# Substitutions in a nanobody against photosystem II extrinsic protein V

Target, photosystem II extrinsic protein V from Synechocystis sp.: VELTESTRTIPLDEAGGTTTLTARQFTNGQKIFVDTCTQCHLQGKTKTNNNVSLGLADLAGAEPRRDNVLALVEFLKNPKSYDGEDDYSELHPNISRPDIYPEMRNYTEDDIFDVAGYTLIAPKLDERWGGTIYF

Starting nanobody (VHH): QVQLVESGGGLVQPGGSLRLSCAASGFTLNKYFMTWVRQAPGKGPEWIATILTGERSYYADSTKGRFTISRDNAKNTLYLQMTSLKPEDTALYYCARYSTARVRGGGYDYRGPGTQVTVSS

Predicted complex (target, then binder):
């Protein structure tokens, strides 16, 4: 699948907003993902929990849904459990706790927007994103 | 108590400009993602623009280049600067706060009553 403007167009929120990552934003998001996220999320999987991948279906099953950019950005600022009930700020890397997560300390909100966008684009480019593809 | 109150709407001719305001109380506006939405009669809500806490902004294609979202942190007020207005921009415009807590219904927890914008000769 080719990386096009259409491919880079993704949901911004649950209310019908959309955004198109520029090529620069996509490249930045991908670099951040590779540098910081793949230690747990290589190919959109979750090494620490096979039940919650970064596949679109798993993102959509979160409460609130995470299959949009604002929800992913909010998660990377204030992570919550999959059902939304528990604070995960000491259990998942985020930019609000650089004291616990020094690997996140230099990322801005703009940076995590770009990696959130990349995360939503990647499954369009790689059928195996998010774990076992129905083989 | 969280409250959002919009103002600045009115009747304007095509090609004209308006600046909408959304006065926020009960919370610090720059700590939340804030969104403008419009709803024309007989249509569903239409997302217009969102501003993040770090000042980066995102716009619907229909209004990109014509509308600008901004805020004044000293006044705790969100703005939508509208230029080159067209009849299809006629709608009720309201601001909405993106939730940082668990919320049903799309991630926004508060919205204002809206301000009417009418673009007509």
């Amino acid at each position: 699948v080719e990386l096009t403007e259409s491919t880079r167009t993704i949901p911004l929120d649950e209310a019908g907003g959309t955004t198109t990552l520029t090529a620069r934003q996509f490249t930045n998001g991908q670099k951040i993902f590779v540098d910081t996220c793949t230690q747990c999320h290589l190919q959109g999987k979750t090494k620490t929990n096979n039940n919650v991948s970064l596949g679109l279906a798993d993102l959509a099953g979160a409460e609130p849904r995470r299959d949009n950019v604002l929800a992913l950005v909010e998660f990377l600022k204030n992570p919550k459990s999959y059902d939304g009930e528990d604070d995960y700020s000491e259990l998942h890397p985020n930019i609000s706790r650089p004291d616990i997560y020094p690997e996140m300390r230099n990322y801005t909100e703009d940076d995590i927007f770009d990696v959130a966008g990349y995360t939503l684009i990647a499954p369009k480019l790689d059928e195996r994103w998010g774990g076992t593809i129905y083989f | 108590q969280v409250q959002l109150v919009e103002s600045g709407g009115g009747l304007v001719q095509p090609g004209g400009s308006l600046r909408l305001s959304c006065a926020a109380s009960g919370f610090t506006l720059n700590k939340y993602f804030m969104t403008w939405v419009r709803q024309a009669p007989g249509k569903g809500p239409e997302w217009i623009a969102t501003i993040l806490t770090g000042e980066r902004s995102y716009y619907a294609d229909s209004t990109k280049g014509r509308f600008t979202i901004s805020r004044d942190n000293a006044k705790n007020t969100l703005y939508l600067q509208m230029t080159s207005l067209k009849p299809e921009d006629t709608a009720l415009y309201y601001c909405a706060r993106y939730s940082t807590a668990r919320v049903r219904g799309g991630g926004y927890d508060y919205r204002g009553p809206g301000t009417q914008v009418t673009v007509s000769s």

The site combines hydrophobic patches with many acidic residues. Binder Phe33 in CDR1 rests on target Leu70 and Val73, while CDR2 meets target Lys77, Glu109, Asp110, Phe113 and Asp114. CDR3 contacts target Asp13, Leu70, Ala71 and Glu74. Numbering is sequential along each chain, not by an antibody scheme.

All structures and effects on binding are computed rather than measured, and may be mistaken. Each design is compared with the parent sequence, the best one so far.

## Design 1: T53A + S99K

T53A + S99K ranks far worse, with no reliable binding pose. In the parent, binder Thr53 hydrogen-bonds to target Lys77 and Glu109, while binder Ser99 has no steady contact. Losing the threonine hydroxyl is a plausible cause, but the substitutions are not separated.

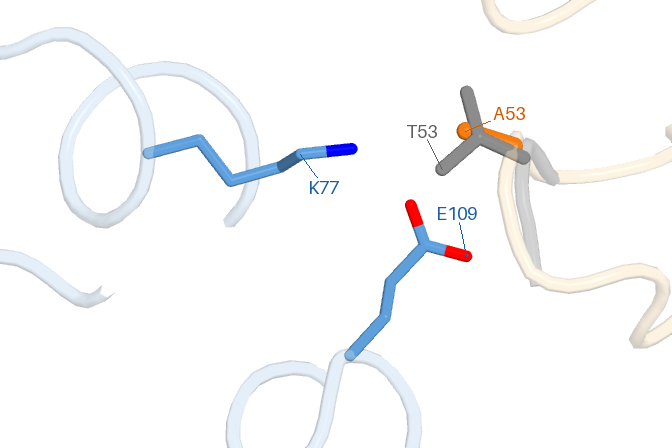
T53A beside target Lys77 and Glu109, with the old side chain gray, the new one orange and target residues blue. Here and below, any dashes link polar atoms that lie close in one sampled model; the text counts only contacts that most of the models share.

## Design 2: G54R + S99N

G54R + S99N ranks far lower and cannot be placed confidently. Binder Gly54 in CDR2 originally makes a backbone hydrogen bond to target Glu109. Arginine may crowd or reshape that spot, although the change at binder position 99 could also matter.

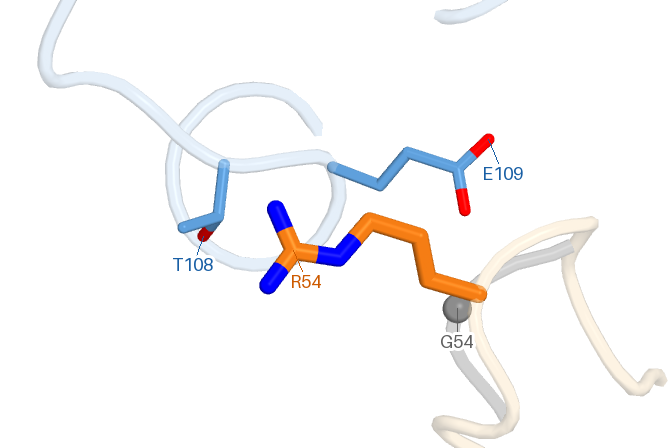
G54R near target Thr108 and Glu109.

## Design 3: G54Y + T100Y

G54Y + T100Y is predicted to destabilize the complex greatly. Bulky rings replace binder Gly54, bonded to target Glu109, and binder Thr100, which lies against target Glu74. Either might be too large, but the resulting pose is too uncertain to tell.

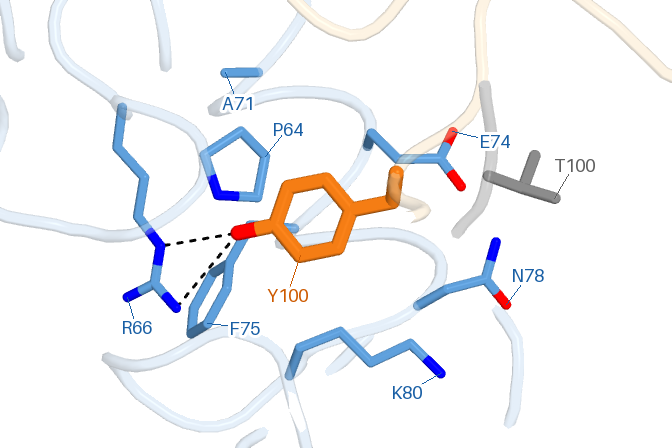
T100Y among target Pro64, Ala71, Glu74 and Phe75.

## Design 4: G106N

G106N ranks far worse and leaves the pose unresolved. Binder Gly106 in CDR3 only grazes target Glu14, so its contacts do not explain the loss.

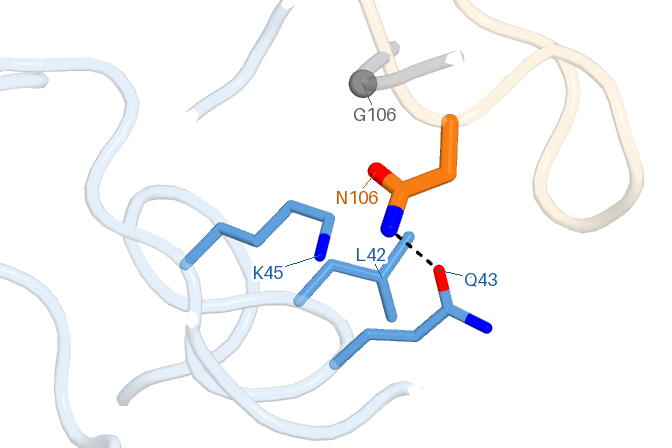
G106N, with the old binder overlaid on the new pose, near target Leu42, Gln43 and Lys45.

## Design 5: T53Y

With T53Y, the design ranks far lower and has no dependable pose. Tyrosine keeps a hydroxyl but holds it much farther from the backbone, probably too far to reproduce threonine's hydrogen bonds to target Lys77 and Glu109.

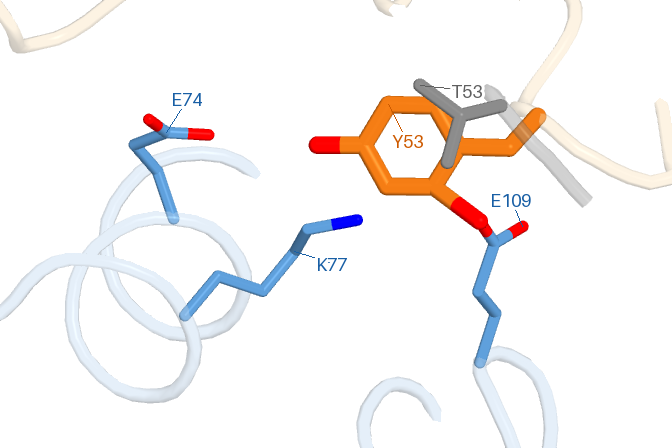
T53Y beside target Glu74, Lys77 and Glu109.

## Design 6: F33S

F33S ranks worse. The binder's phenyl ring covers target Leu70 and Val73, whereas serine only brushes target Leu70 and Glu109. The salt bridge from binder Arg56 to target Asp114 also disappears. New CDR3 contacts apparently do not compensate for uncovering the hydrophobic patch.

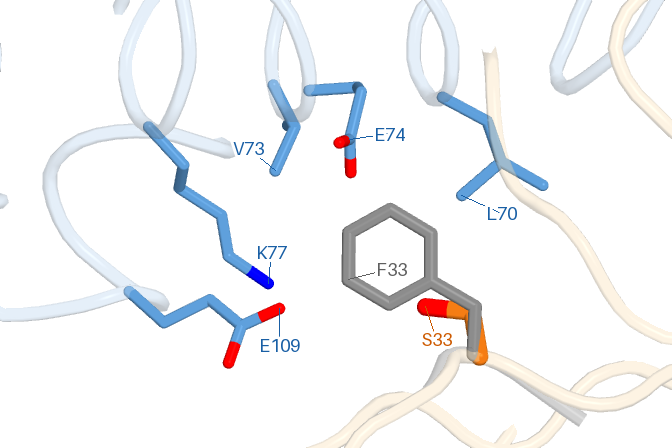
F33S facing target Leu70, Val73 and Glu109.

## Design 7: R102K + G106N

R102K + G106N ranks better and becomes the parent sequence. Binder Asn106 now lies against target Glu14, and binder Val103 gains contact with target Glu63. Binder residue 102 merely trades a faint contact with target Gly84 for one with Pro64.

Since G106N alone ranks far worse, its effect depends on binder position 102, perhaps through the shape of CDR3. R102K is not tested alone.

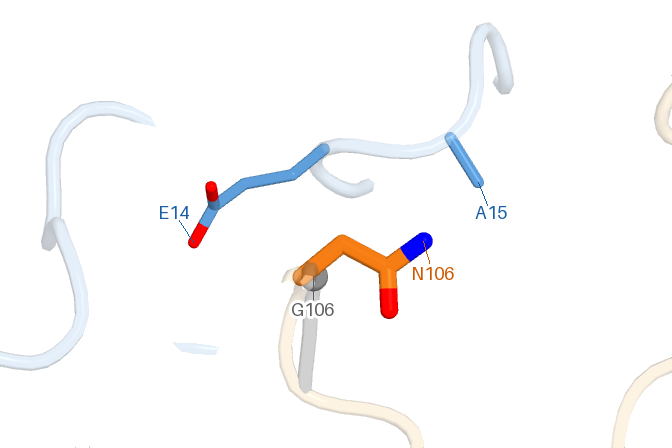
G106N beside target Glu14 and Ala15.

## Design 8: T28S + Y58V

T28S + Y58V is predicted to stabilize the complex, and both substitutions are carried forward. Binder Tyr58 meets only target Phe113, while valine also reaches target Leu12 and Thr19. Nearby, binder Leu52 gains target Leu70, and binder Arg56 adds contact with target Phe113 and a hydrogen bond to the Asp110 backbone.

A compact hydrophobic side chain may let CDR2 sit closer. Binder residue 28 has no steady contact in either form, but its contribution cannot be excluded.

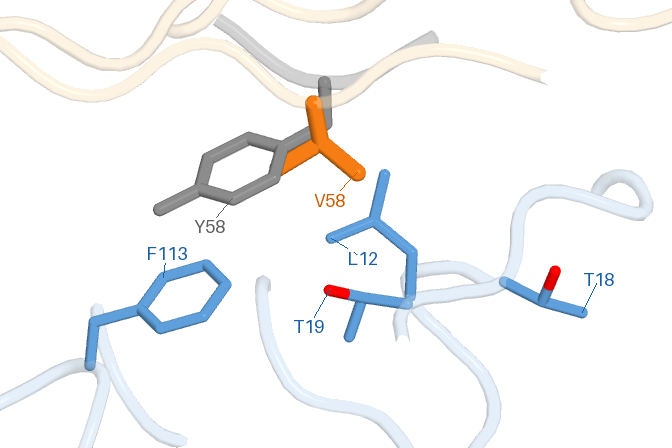
Y58V among target Leu12, Thr18, Thr19 and Phe113.

## Design 9: R56N

R56N ranks far lower. Binder Arg56 forms salt bridges with target Asp110 and Asp114 and leans on Phe113. Asparagine hydrogen-bonds to target Glu109 and Asp110, but is short and neutral. This acidic patch appears to favor arginine's charge and reach.

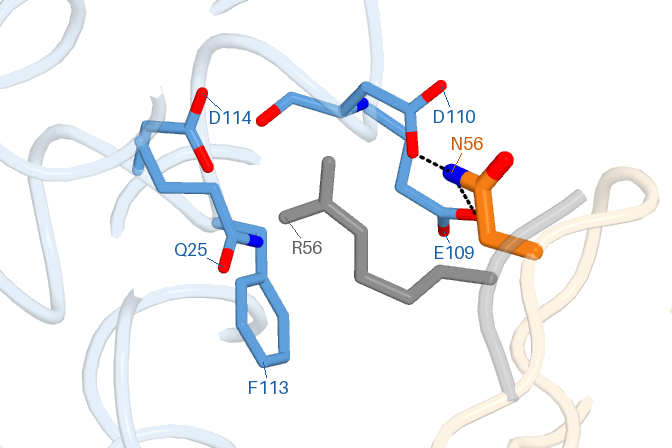
R56N near target Glu109, Asp110, Phe113 and Asp114.

## Design 10: G54H + E55Y

The pair G54H + E55Y ranks far worse. Binder His54 keeps the backbone hydrogen bond to target Glu109 and adds packing there, while binder residue 55 still has no steady contact. Binder Arg56 loses its bond to the target Asp110 backbone, and binder Asn106 leaves target Ala15. These modest changes hardly explain so large a drop.

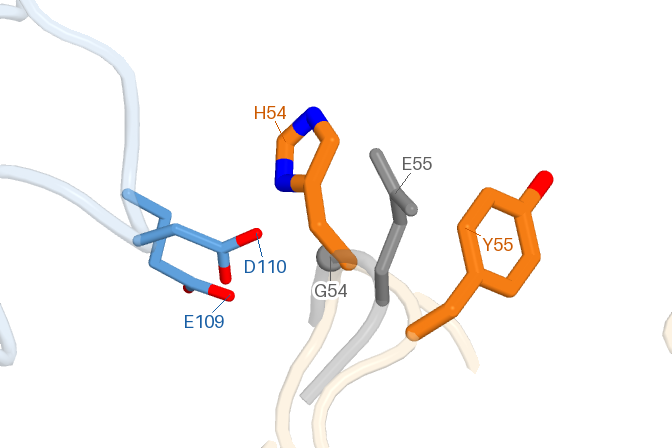
G54H + E55Y beside target Glu109 and Asp110.

## Design 11: T53R + Y108R

T53R + Y108R is predicted to destabilize the complex strongly, and no trustworthy pose emerges. It replaces both binder Thr53, bonded to target Lys77 and Glu109, and binder Tyr108, which hydrogen-bonds to target Asp13 and touches Ala15. Even near acidic residues, positive charge seems no substitute for fit.

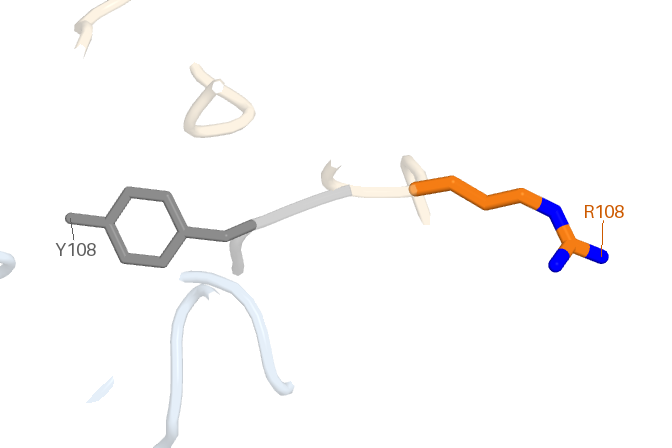
Y108R, with the old binder overlaid on the new pose and no target residue close enough to draw.

## Design 12: T53N

T53N ranks lower. Binder Asn53 retains the hydrogen bond to target Lys77 and the backbone bond to target Glu109, but loses the side-chain bond to that glutamate. Threonine's hydroxyl, able to donate and accept at once, seems better placed to bridge the pair.

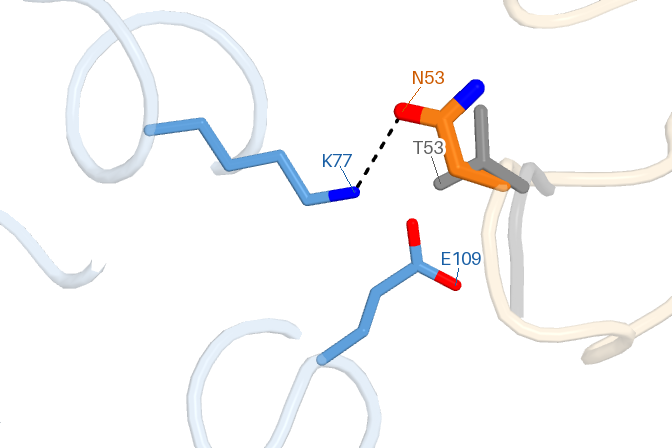
T53N with target Lys77 and Glu109.

## Design 13: F33M + V58F

F33M + V58F ranks worse. Binder Met33 keeps target Leu70 and Val73 and adds Glu74. Binder Phe58, like the earlier tyrosine, meets only target Phe113, and binder Leu52 loses target Leu70 and Phe113. A ring at position 58 may hold CDR2 away, though methionine could share the cost.

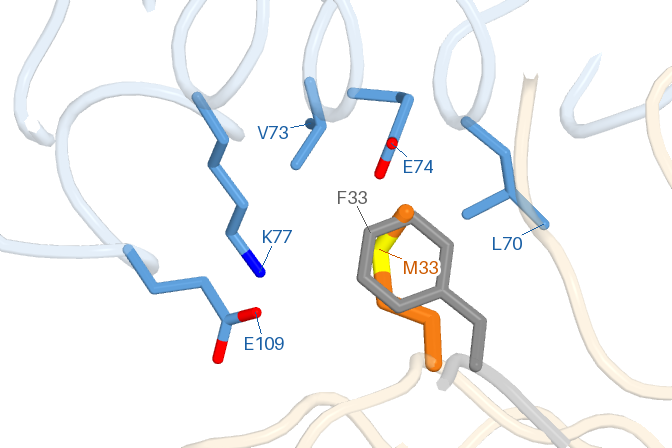
F33M near target Leu70, Val73 and Glu74.

## Design 14: N106Y

N106Y is predicted to destabilize the complex. Binder residue 106 leaves target Glu14 and Ala15 for Pro64, Ala71, Glu74 and Phe75. Binder Ala101 gains contacts, but binder Thr100 loses target Glu74 and binder Val58 loses target Thr19. The ring seems to find a new site at the expense of the existing arrangement.

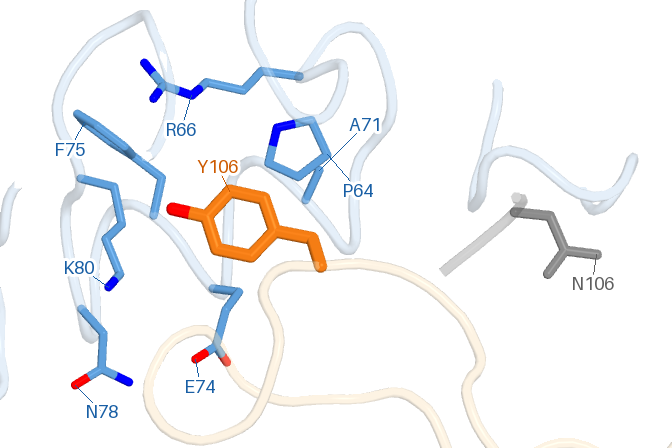
N106Y, with the old binder overlaid on the new pose, among target Pro64, Ala71, Glu74 and Phe75.

## Design 15: G105L

G105L ranks slightly higher and joins the parent sequence. Binder Gly105 skims target Glu14, while leucine makes no steady contact. Its neighbor Arg104, however, gains salt bridges to target Glu14 and Glu63 and packing against Pro64, as binder Asn106 and Tyr108 give up some packing. The small benefit may be indirect, with leucine restricting the loop in a way that presents the arginine.

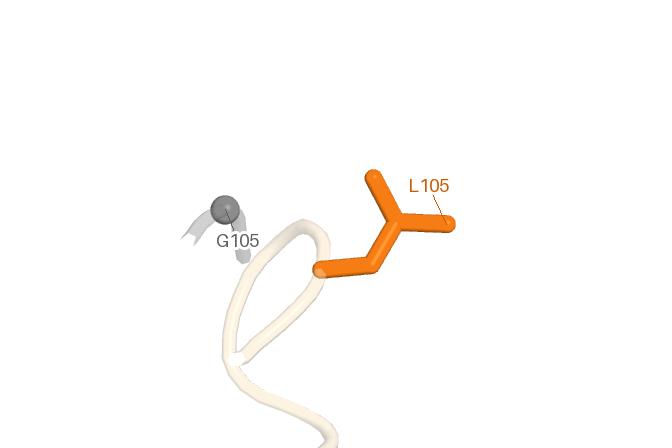
G105L, with the old binder overlaid on the new pose and no target residue within drawing distance.

## Design 16: R56Y + R104V

R56Y + R104V ranks far lower, without a credible pose. Neither replacement can form the parent's salt bridges, from binder Arg56 to target Asp110 and Asp114 or from binder Arg104 to target Glu14 and Glu63. Lost charge pairing is the likely cause, though each substitution's share is unknown.

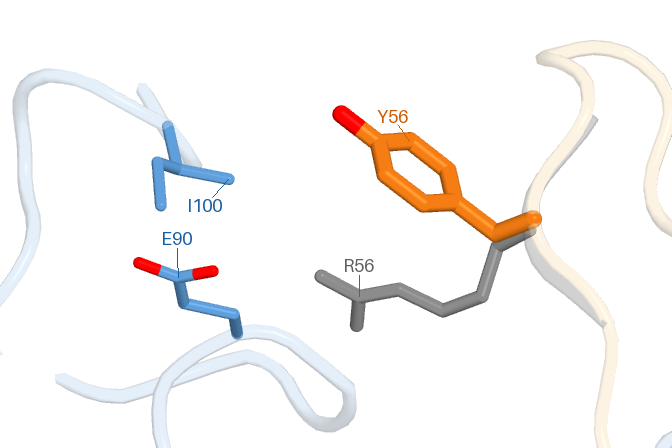
R56Y, with the old binder overlaid on the new pose, near target Glu90 and Ile100.

## Design 17: F33Y

F33Y ranks far worse, and its placement is uncertain. It adds only a hydroxyl to the binder ring that covers target Leu70 and Val73. There may be no room or suitable partner for that polar group.

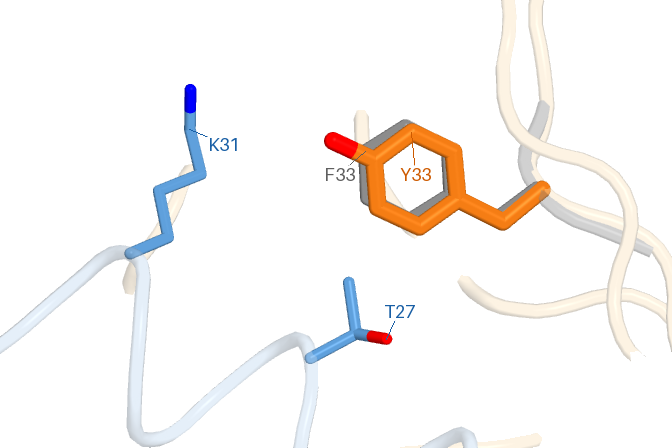
F33Y, with the old binder overlaid on the new pose, near target Thr27 and Lys31.

## Best design: T28S + Y58V + R102K + G105L + G106N

Design 15 ranks far better than the start and has a confidently predicted interface.

Its sequence: QVQLVESGGGLVQPGGSLRLSCAASGFSLNKYFMTWVRQAPGKGPEWIATILTGERSVYADSTKGRFTISRDNAKNTLYLQMTSLKPEDTALYYCARYSTAKVRLNGYDYRGPGTQVTVSS

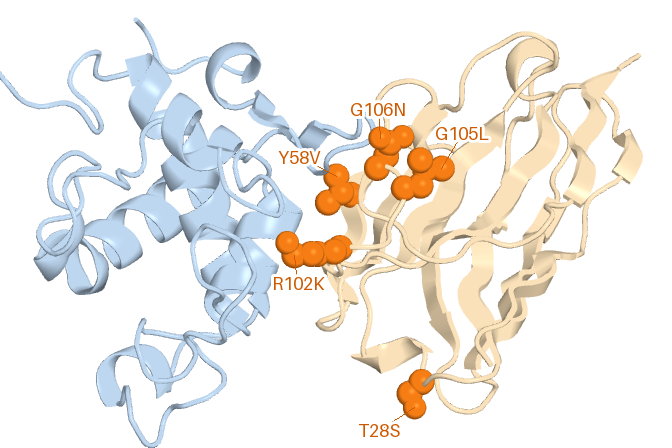
The final complex, with the target pale blue, the binder pale orange and side chains that differ from the start as orange spheres.

## What this target wants from a binder

The predictions favor a closely fitted CDR2. Binder Thr53 supplies a short hydroxyl-bearing side chain between target Lys77 and Glu109, and binder Arg56 a long, positive one for target Asp110 and Asp114. Glycine at binder position 54 and compact valine at 58 also appear preferred, although that evidence comes from paired substitutions.

In CDR1, Phe33 gives the favored nonpolar cover for target Leu70 and Val73. Binder Trp47, Leu52 and Tyr98 add packing but are never varied, while Thr100 and Tyr108 are changed only in pairs that rank far lower.

In CDR3, the predictions favor Lys102 together with Asn106 and, slightly, Leu105. In the final model, binder Lys102 pairs with target Glu85, and binder Arg104 with target Glu14 and Glu63.

They argue against replacing binder Phe33 or Thr53, neutralizing Arg56, or placing bulky side chains at 54, 58 or 106. Extra contacts alone do not ensure a higher rank, and a loop substitution is best judged together with its neighbors.